Q: The target is the ferredoxin component of bacterial carbazole 1,9a-dioxygenase: MTVAEHTIHFLCRTSDVPHGCAKRVELAGRAPVAVFNLDGRFHVTDDTCTHGEASLCDGEIDGEVVECPFHQGAFDIRTGKAVGAPCIVDLKTYAVVVEDDAVGIRIAD

The starting nanobody is: EVQLVESGGGVVQPGRSLRLSCAASGFLLSKYIMHWVRQAPGKGLEWIGNIGRRGRTHYNPSLKSLVTISRDDSTNTLYLQMNSLRAEDTAIYYCARYSYRGGSFGNPYDSWGKGTLVTVSS

A: All binding effects discussed here come from predicted structures, and neither structures nor effects are measured.

Q: Numbering each chain sequentially, what does Tyr109→Val in the binder's CDR3 do?

A: It is predicted to weaken binding. Neither the start nor this variant can be placed reliably on the target, so contacts cannot explain the cost of trading an aromatic ring for a small branched side chain. The start remains the parent sequence.

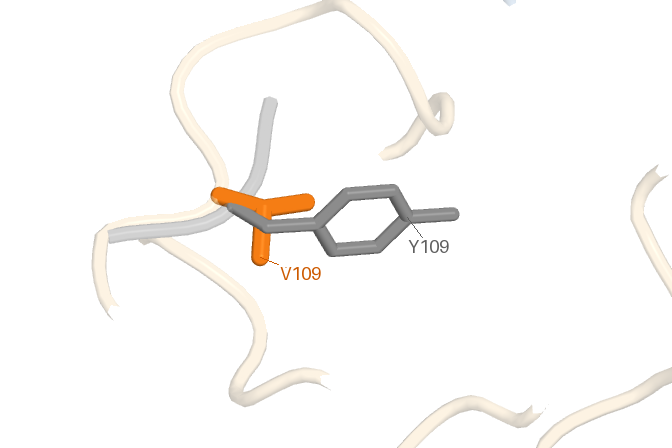
Tyr109→Val, with the old binder laid onto the new pose, the old side chain gray and the new orange; target residues, blue in close-ups, are too distant to appear. In every panel, a dashed line is a polar contact in that particular model; the discussion ignores those that don't recur across predictions.

Q: What about Arg54→Asn in CDR2?

A: This is also expected to hurt. A long, positive side chain becomes a short, neutral one, but the binding position is uncertain with either, so no particular contact can be blamed.

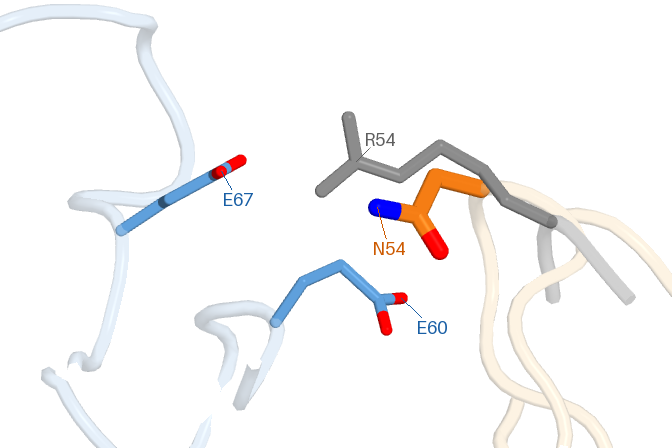
Arg54→Asn, with target Glu60 and Glu67.

Q: And Arg53→Lys, next door?

A: That substitution is predicted to improve binding, and it enters the parent sequence. The nanobody now has a well-defined position. Its Lys53 forms a salt bridge with target Asp58 and a hydrogen bond to that residue's backbone, while its own backbone bonds to target Glu60. Since the charge is unchanged, lysine's slimmer tip may simply fit this acidic patch better.

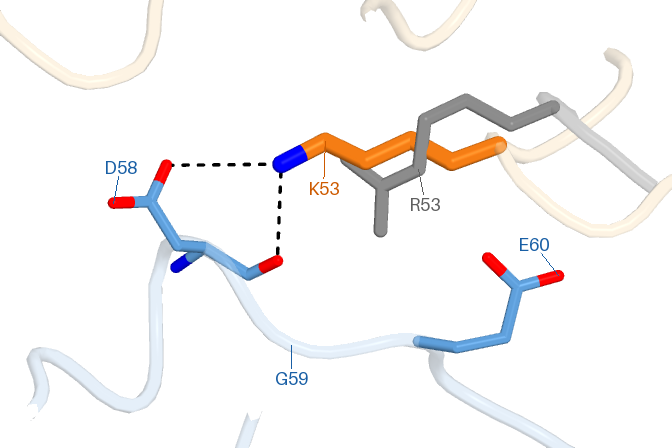
Arg53→Lys, with target Asp58, Gly59 and Glu60.

Q: How does Ile33→Pro + Phe105→Tyr fare?

A: The variant is expected to be a weaker binder. In the parent sequence, CDR1's Ile33 rests against target Cys21 and CDR3's Phe105 against target Arg13; afterward, the placement is unreliable. Proline could distort the backbone, or the added hydroxyl could fit poorly, but the trial cannot separate them.

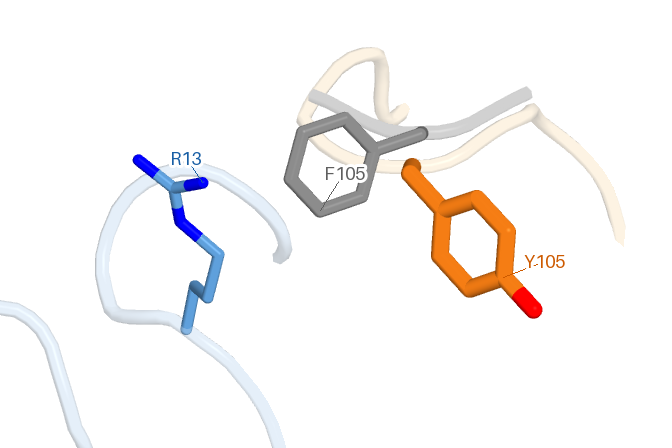
Phe105→Tyr, with target Arg13.

Q: What happens with Arg54→Asn + Pro108→Trp?

A: The pair is predicted to impair binding severely. Binder Arg54 lies against target Glu60 and pairs with Glu67, while Pro108 in CDR3 sits on target Asp16 and Pro18. The variant has no dependable docking position, perhaps because it loses a complementary charge, puts a bulky ring in a compact site, or both.

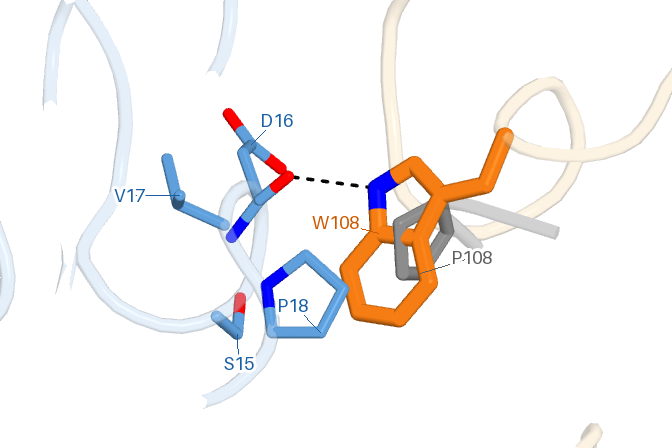
Pro108→Trp, with target Ser15, Asp16, Val17 and Pro18.

Q: What does Gly102→Ala do in CDR3?

A: It is predicted to be harmless, but brings no gain and is not kept. Either residue only grazes target Lys23, so the extra methyl has little to engage. Elsewhere, binder Arg56 stops resting on target Glu60, at no apparent cost.

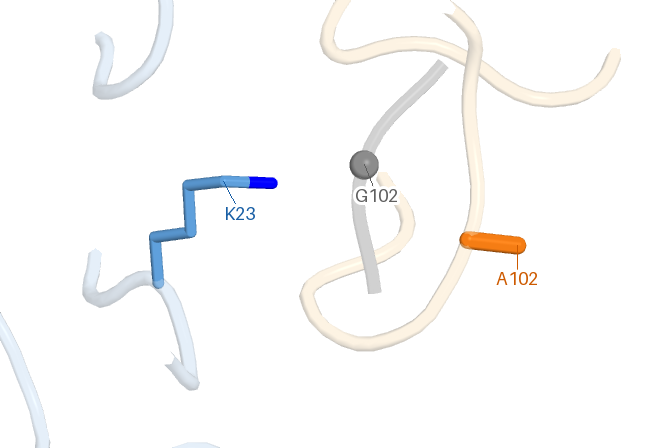
Gly102→Ala, with target Lys23.

Q: And Tyr100→His, in the same loop?

A: Predicted binding stays about level, and the parent sequence keeps tyrosine. Both rings lie against target Arg24, Cys57 and Asp58 and hydrogen-bond to Asp58. Histidine adds contact with target Lys23 and a backbone-to-backbone hydrogen bond with Arg24, showing that extra contacts need not mean a better design.

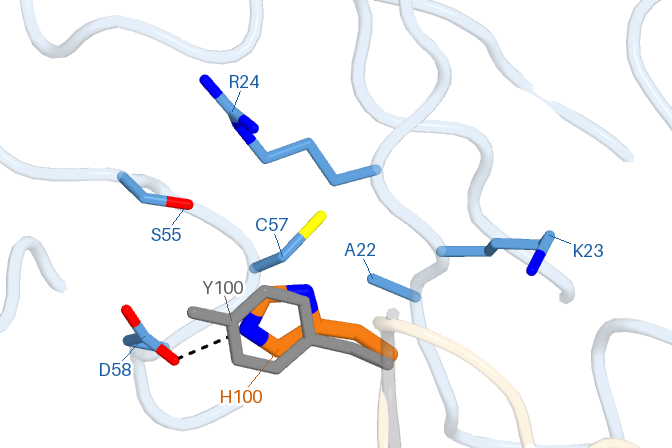
Tyr100→His, with target residues including Lys23, Arg24, Cys57 and Asp58.

Q: What comes of His35→Ser + Tyr98→Ala?

A: Together they are expected to hurt badly. CDR1's His35 and CDR3's Tyr98 both press on target Pro18, and the tyrosine also covers target Cys21 and Ala22, hydrogen-bonding to the latter's backbone. With both rings gone, no reliable complex emerges, suggesting that small side chains cannot cover this surface.

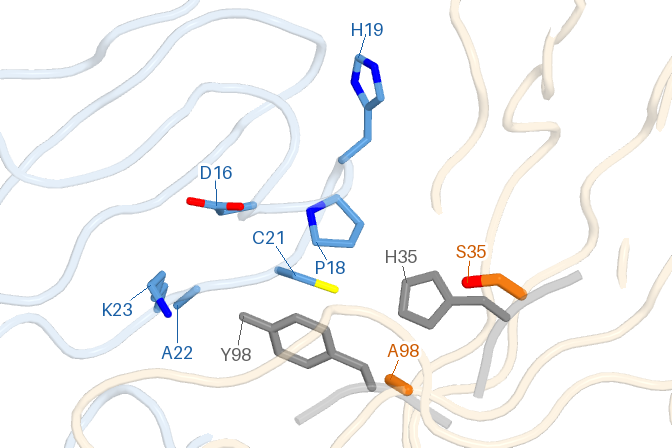
Tyr98→Ala + His35→Ser, with target residues including Pro18, Cys21 and Ala22.

Q: How about Tyr98→Thr + Arg101→Gln, both in CDR3?

A: This variant is expected to be a much weaker binder, and its placement is uncertain. Threonine has a hydroxyl but lacks tyrosine's reach toward the backbone of target Ala22. Binder Arg101 only brushes target Arg24 in the parent sequence, making position 98 the likelier cause, though it is not isolated.

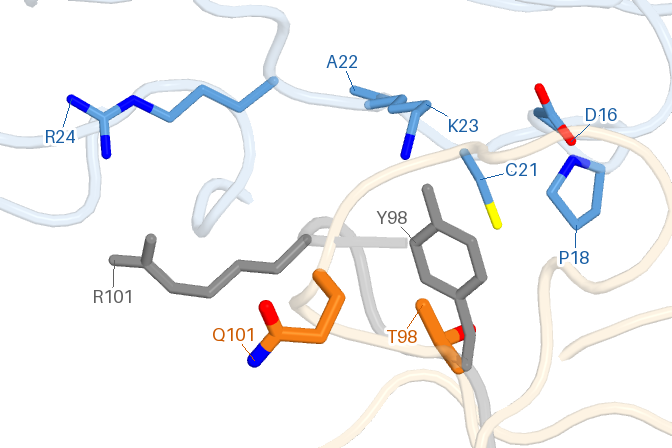
Tyr98→Thr + Arg101→Gln laid onto the earlier design's pose, with target residues including Pro18, Ala22 and Arg24.

Q: And Lys53→Arg + Tyr109→Ala?

A: The combination is predicted to be very harmful. It replaces the lysine paired with target Asp58 and removes a ring that rests on target Pro18, leaving no trustworthy binding position. Arginine is already the poorer residue at 53 in the single comparison, and losing the ring may add to that.

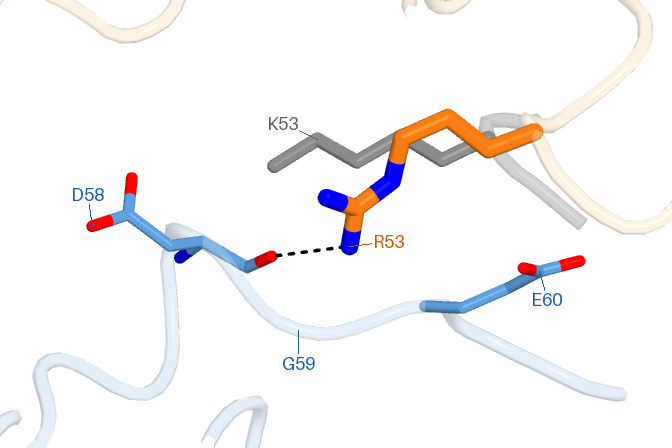
Lys53→Arg, with target Asp58, Gly59 and Glu60.

Q: What follows from Gly52→Ser + Tyr100→Pro?

A: This pair is predicted to strengthen binding greatly, and both join the parent sequence. In CDR2, Ser52 hydrogen-bonds to target Glu60, which glycine hardly reaches. Pro100 gives up tyrosine's contacts with target Asp58, still touches Cys57, and gains a backbone-to-backbone hydrogen bond with Arg24.

Nearby, binder Arg56 trades packing on target Glu60 for a salt bridge, and binder Arg101 settles against target Arg24 and bonds to Ser55. Binder Lys53 loses its salt bridge to target Asp58. Serine's hydroxyl and proline's stiffening of CDR3 may both contribute, but neither can take sole credit.

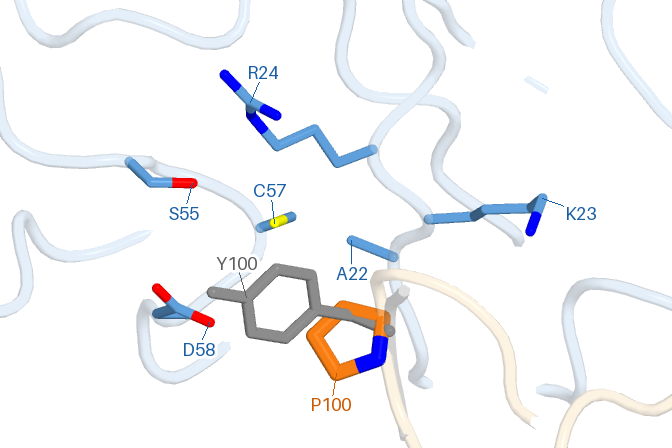
Tyr100→Pro, with target residues including Arg24, Ser55, Cys57 and Asp58.

Q: What does Pro108→Arg do?

A: It is predicted to impair binding. Arginine keeps the contact with target Asp16, adds one with Pro18 and hydrogen-bonds to the backbone of Ser15, while the binder's framework Trp47 also reaches Pro18. These gains do not explain the result; losing proline's rigidity might.

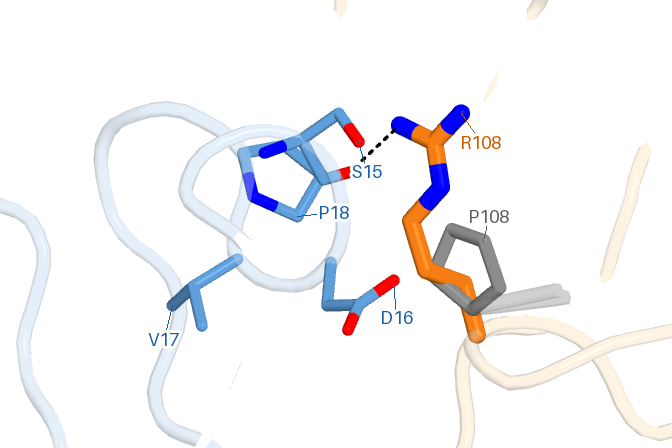
Pro108→Arg, with target Ser15, Asp16, Val17 and Pro18.

Q: How does Arg101→Ser + Gly106→Glu turn out in CDR3?

A: It is expected to hurt greatly. Although close to the like charge of target Arg24, binder Arg101 lies against it, hydrogen-bonds to target Ser55 and forms a salt bridge with Asp58. Serine keeps no lasting contact. Position 106 only skims target Asp16 either way, but glutamate brings a negative charge near that acid, so repulsion may compound the loss.

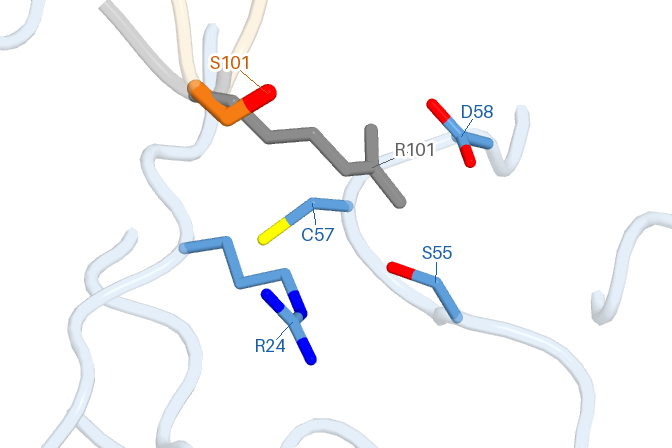
Arg101→Ser, with target Arg24, Ser55, Cys57 and Asp58.

Q: And Ser52→Ala + Arg101→Tyr?

A: These are predicted to weaken binding. Alanine loses the hydrogen bond to target Glu60. Tyrosine spreads over target Arg24, Cys57 and Asp58 and hydrogen-bonds to Asp58, but lacks arginine's salt bridge and its bond to target Ser55. The added packing apparently fails to repay the polar losses at one or both sites.

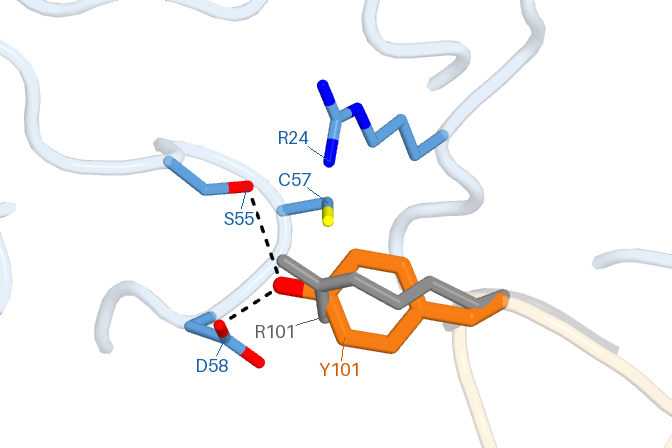
Arg101→Tyr, with target Arg24, Ser55, Cys57 and Asp58.

Q: What about Lys53→Met + Arg54→Lys in CDR2?

A: The pair is expected to help and is carried into the parent sequence. Position 53 loses its hydrogen bond to the backbone of target Asp58, but both new residues bond to target Glu60 through their own backbones. Lys54 preserves the packing on Glu60 and the salt bridge with target Glu67, and adds a hydrogen bond to target His71. The loop may sit better around Glu60, though either substitution could be responsible.

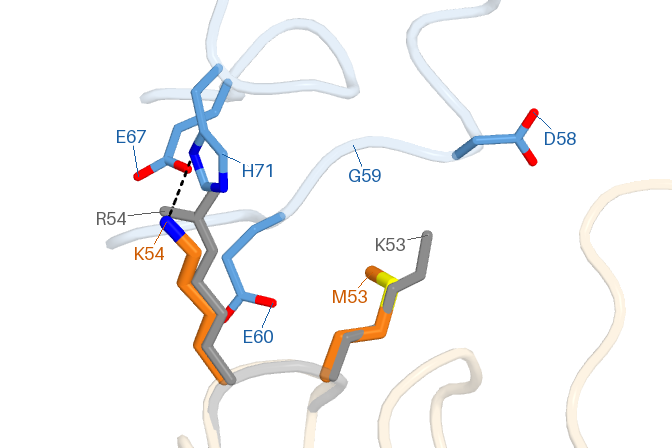
Arg54→Lys + Lys53→Met, with target residues including Asp58, Glu60, Glu67 and His71.

Q: What happens with Arg56→Trp, further along CDR2?

A: It is predicted to be harmful. Arginine forms salt bridges with target Glu60 and Asp62, whereas tryptophan merely lies against them. Binder Trp47 gains contact with target Pro18, but the two acids seem better served by a positive charge than by a large neutral ring.

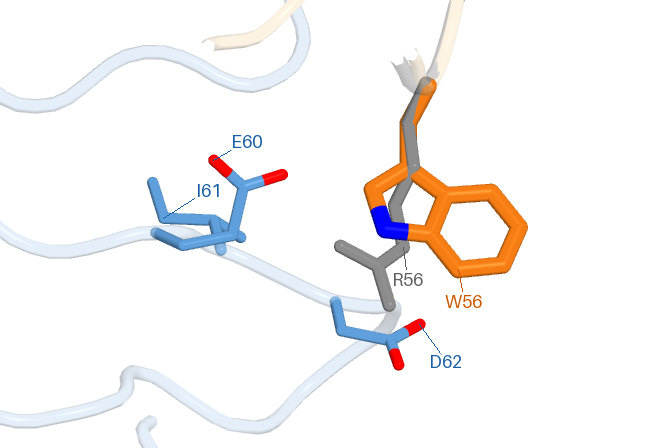
Arg56→Trp, with target Glu60, Ile61 and Asp62.

Q: And Met53→His + Tyr98→Asp?

A: This is expected to be a far weaker binder. The nanobody shifts on the target, with His53 hydrogen-bonding to target Glu60 and Asp98 pairing with target Lys23. Tyrosine's coverage of target Pro18, Cys21 and Ala22 is gone. A salt bridge is plausibly a poor replacement, although histidine may share the blame.

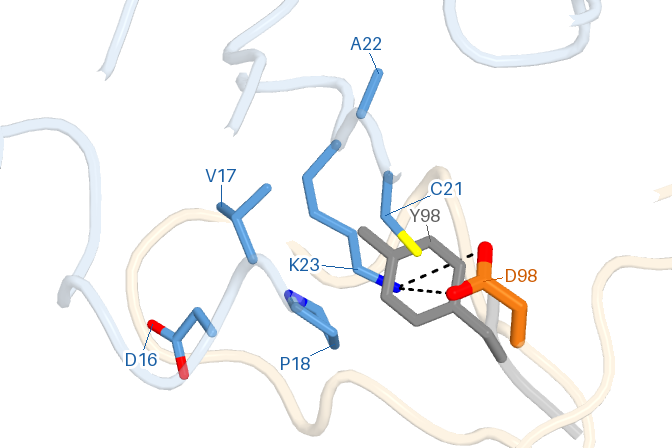
Tyr98→Asp, with target residues including Pro18, Cys21, Ala22 and Lys23.

Q: How does Met53→Asn + Pro100→Tyr fare?

A: It is predicted to weaken binding sharply. In the parent sequence, Met53 bonds through its backbone to target Glu60, while Pro100 bonds to the backbone of target Arg24 and touches Cys57. The variant cannot be placed reliably. Earlier designs dock with Tyr100, so the cause may involve asparagine or the altered surroundings as well as the lost proline.

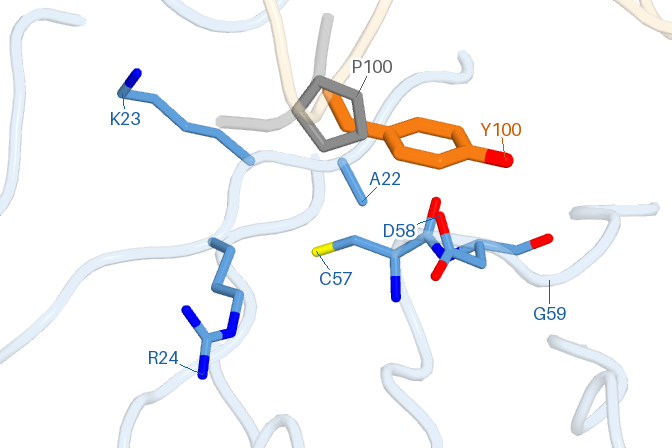
Pro100→Tyr, with target residues including Arg24, Cys57 and Asp58.

Q: What does Ser104→Arg do in CDR3?

A: It is predicted to be harmless, with no real benefit, and is not adopted. Neither side chain holds a steady contact with the target, so the new charge appears to have no partner.

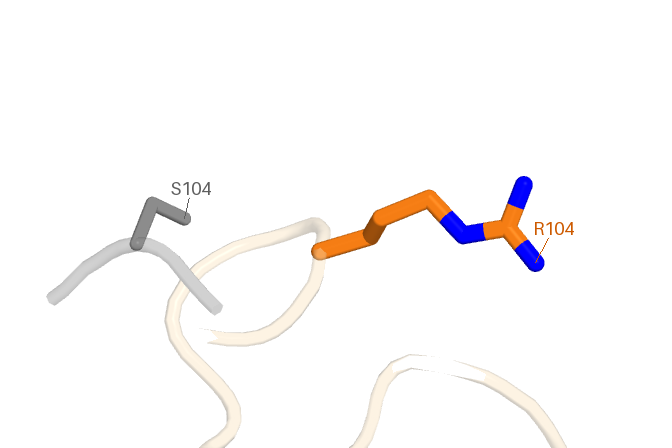
Ser104→Arg, with the old binder laid onto the new pose and no target residue close enough to draw.

Q: Which design comes out best overall?

A: The one carrying Gly52→Ser + Arg53→Met + Arg54→Lys + Tyr100→Pro, which has a confidently modelled interface and is expected to be a much stronger binder than the start.

Its sequence is: EVQLVESGGGVVQPGRSLRLSCAASGFLLSKYIMHWVRQAPGKGLEWIGNISMKGRTHYNPSLKSLVTISRDDSTNTLYLQMNSLRAEDTAIYYCARYSPRGGSFGNPYDSWGKGTLVTVSS

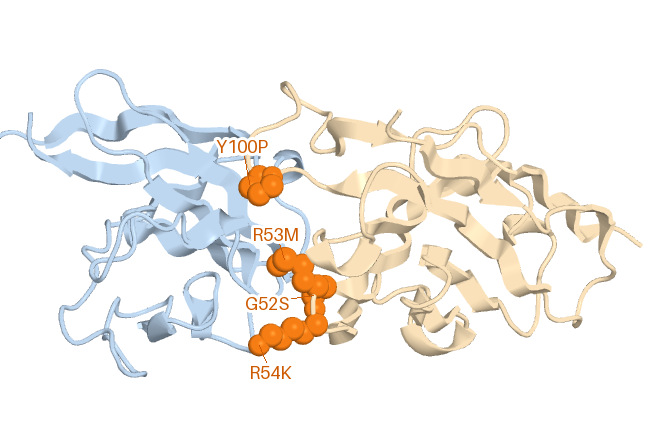
The whole final complex, with the target pale blue, the binder pale orange and side chains that differ from the start as orange spheres.

Q: What does this target want from a binder?

A: The predictions favor hydrogen-bond donors and positive charges in CDR2, facing the target's acidic patch. Binder Ser52 and the backbones at 53 and 54 engage target Glu60, Lys54 reaches target Glu67 and His71, and Arg56 bridges target Glu60 and Asp62. Position 53 need not be charged, as methionine serves alongside Lys54.

Against the target stretch from Asp16 to Ala22, they favor close packing from binder Ile33, His35, Tyr98 and Pro108, with binder Trp47, Asn50 and His58 meeting target His19. Beside target Arg24, Ser55, Cys57 and Asp58, they favor proline at binder position 100 and arginine at 101.

They disfavor shrinking Tyr98 or Tyr109, removing the charge at 54, 56 or 101, and putting bulky residues at 108, although the evidence for 98 and 101 comes only from paired substitutions. Alanine at 102 and arginine at 104, which scarcely engage the target, make little predicted difference.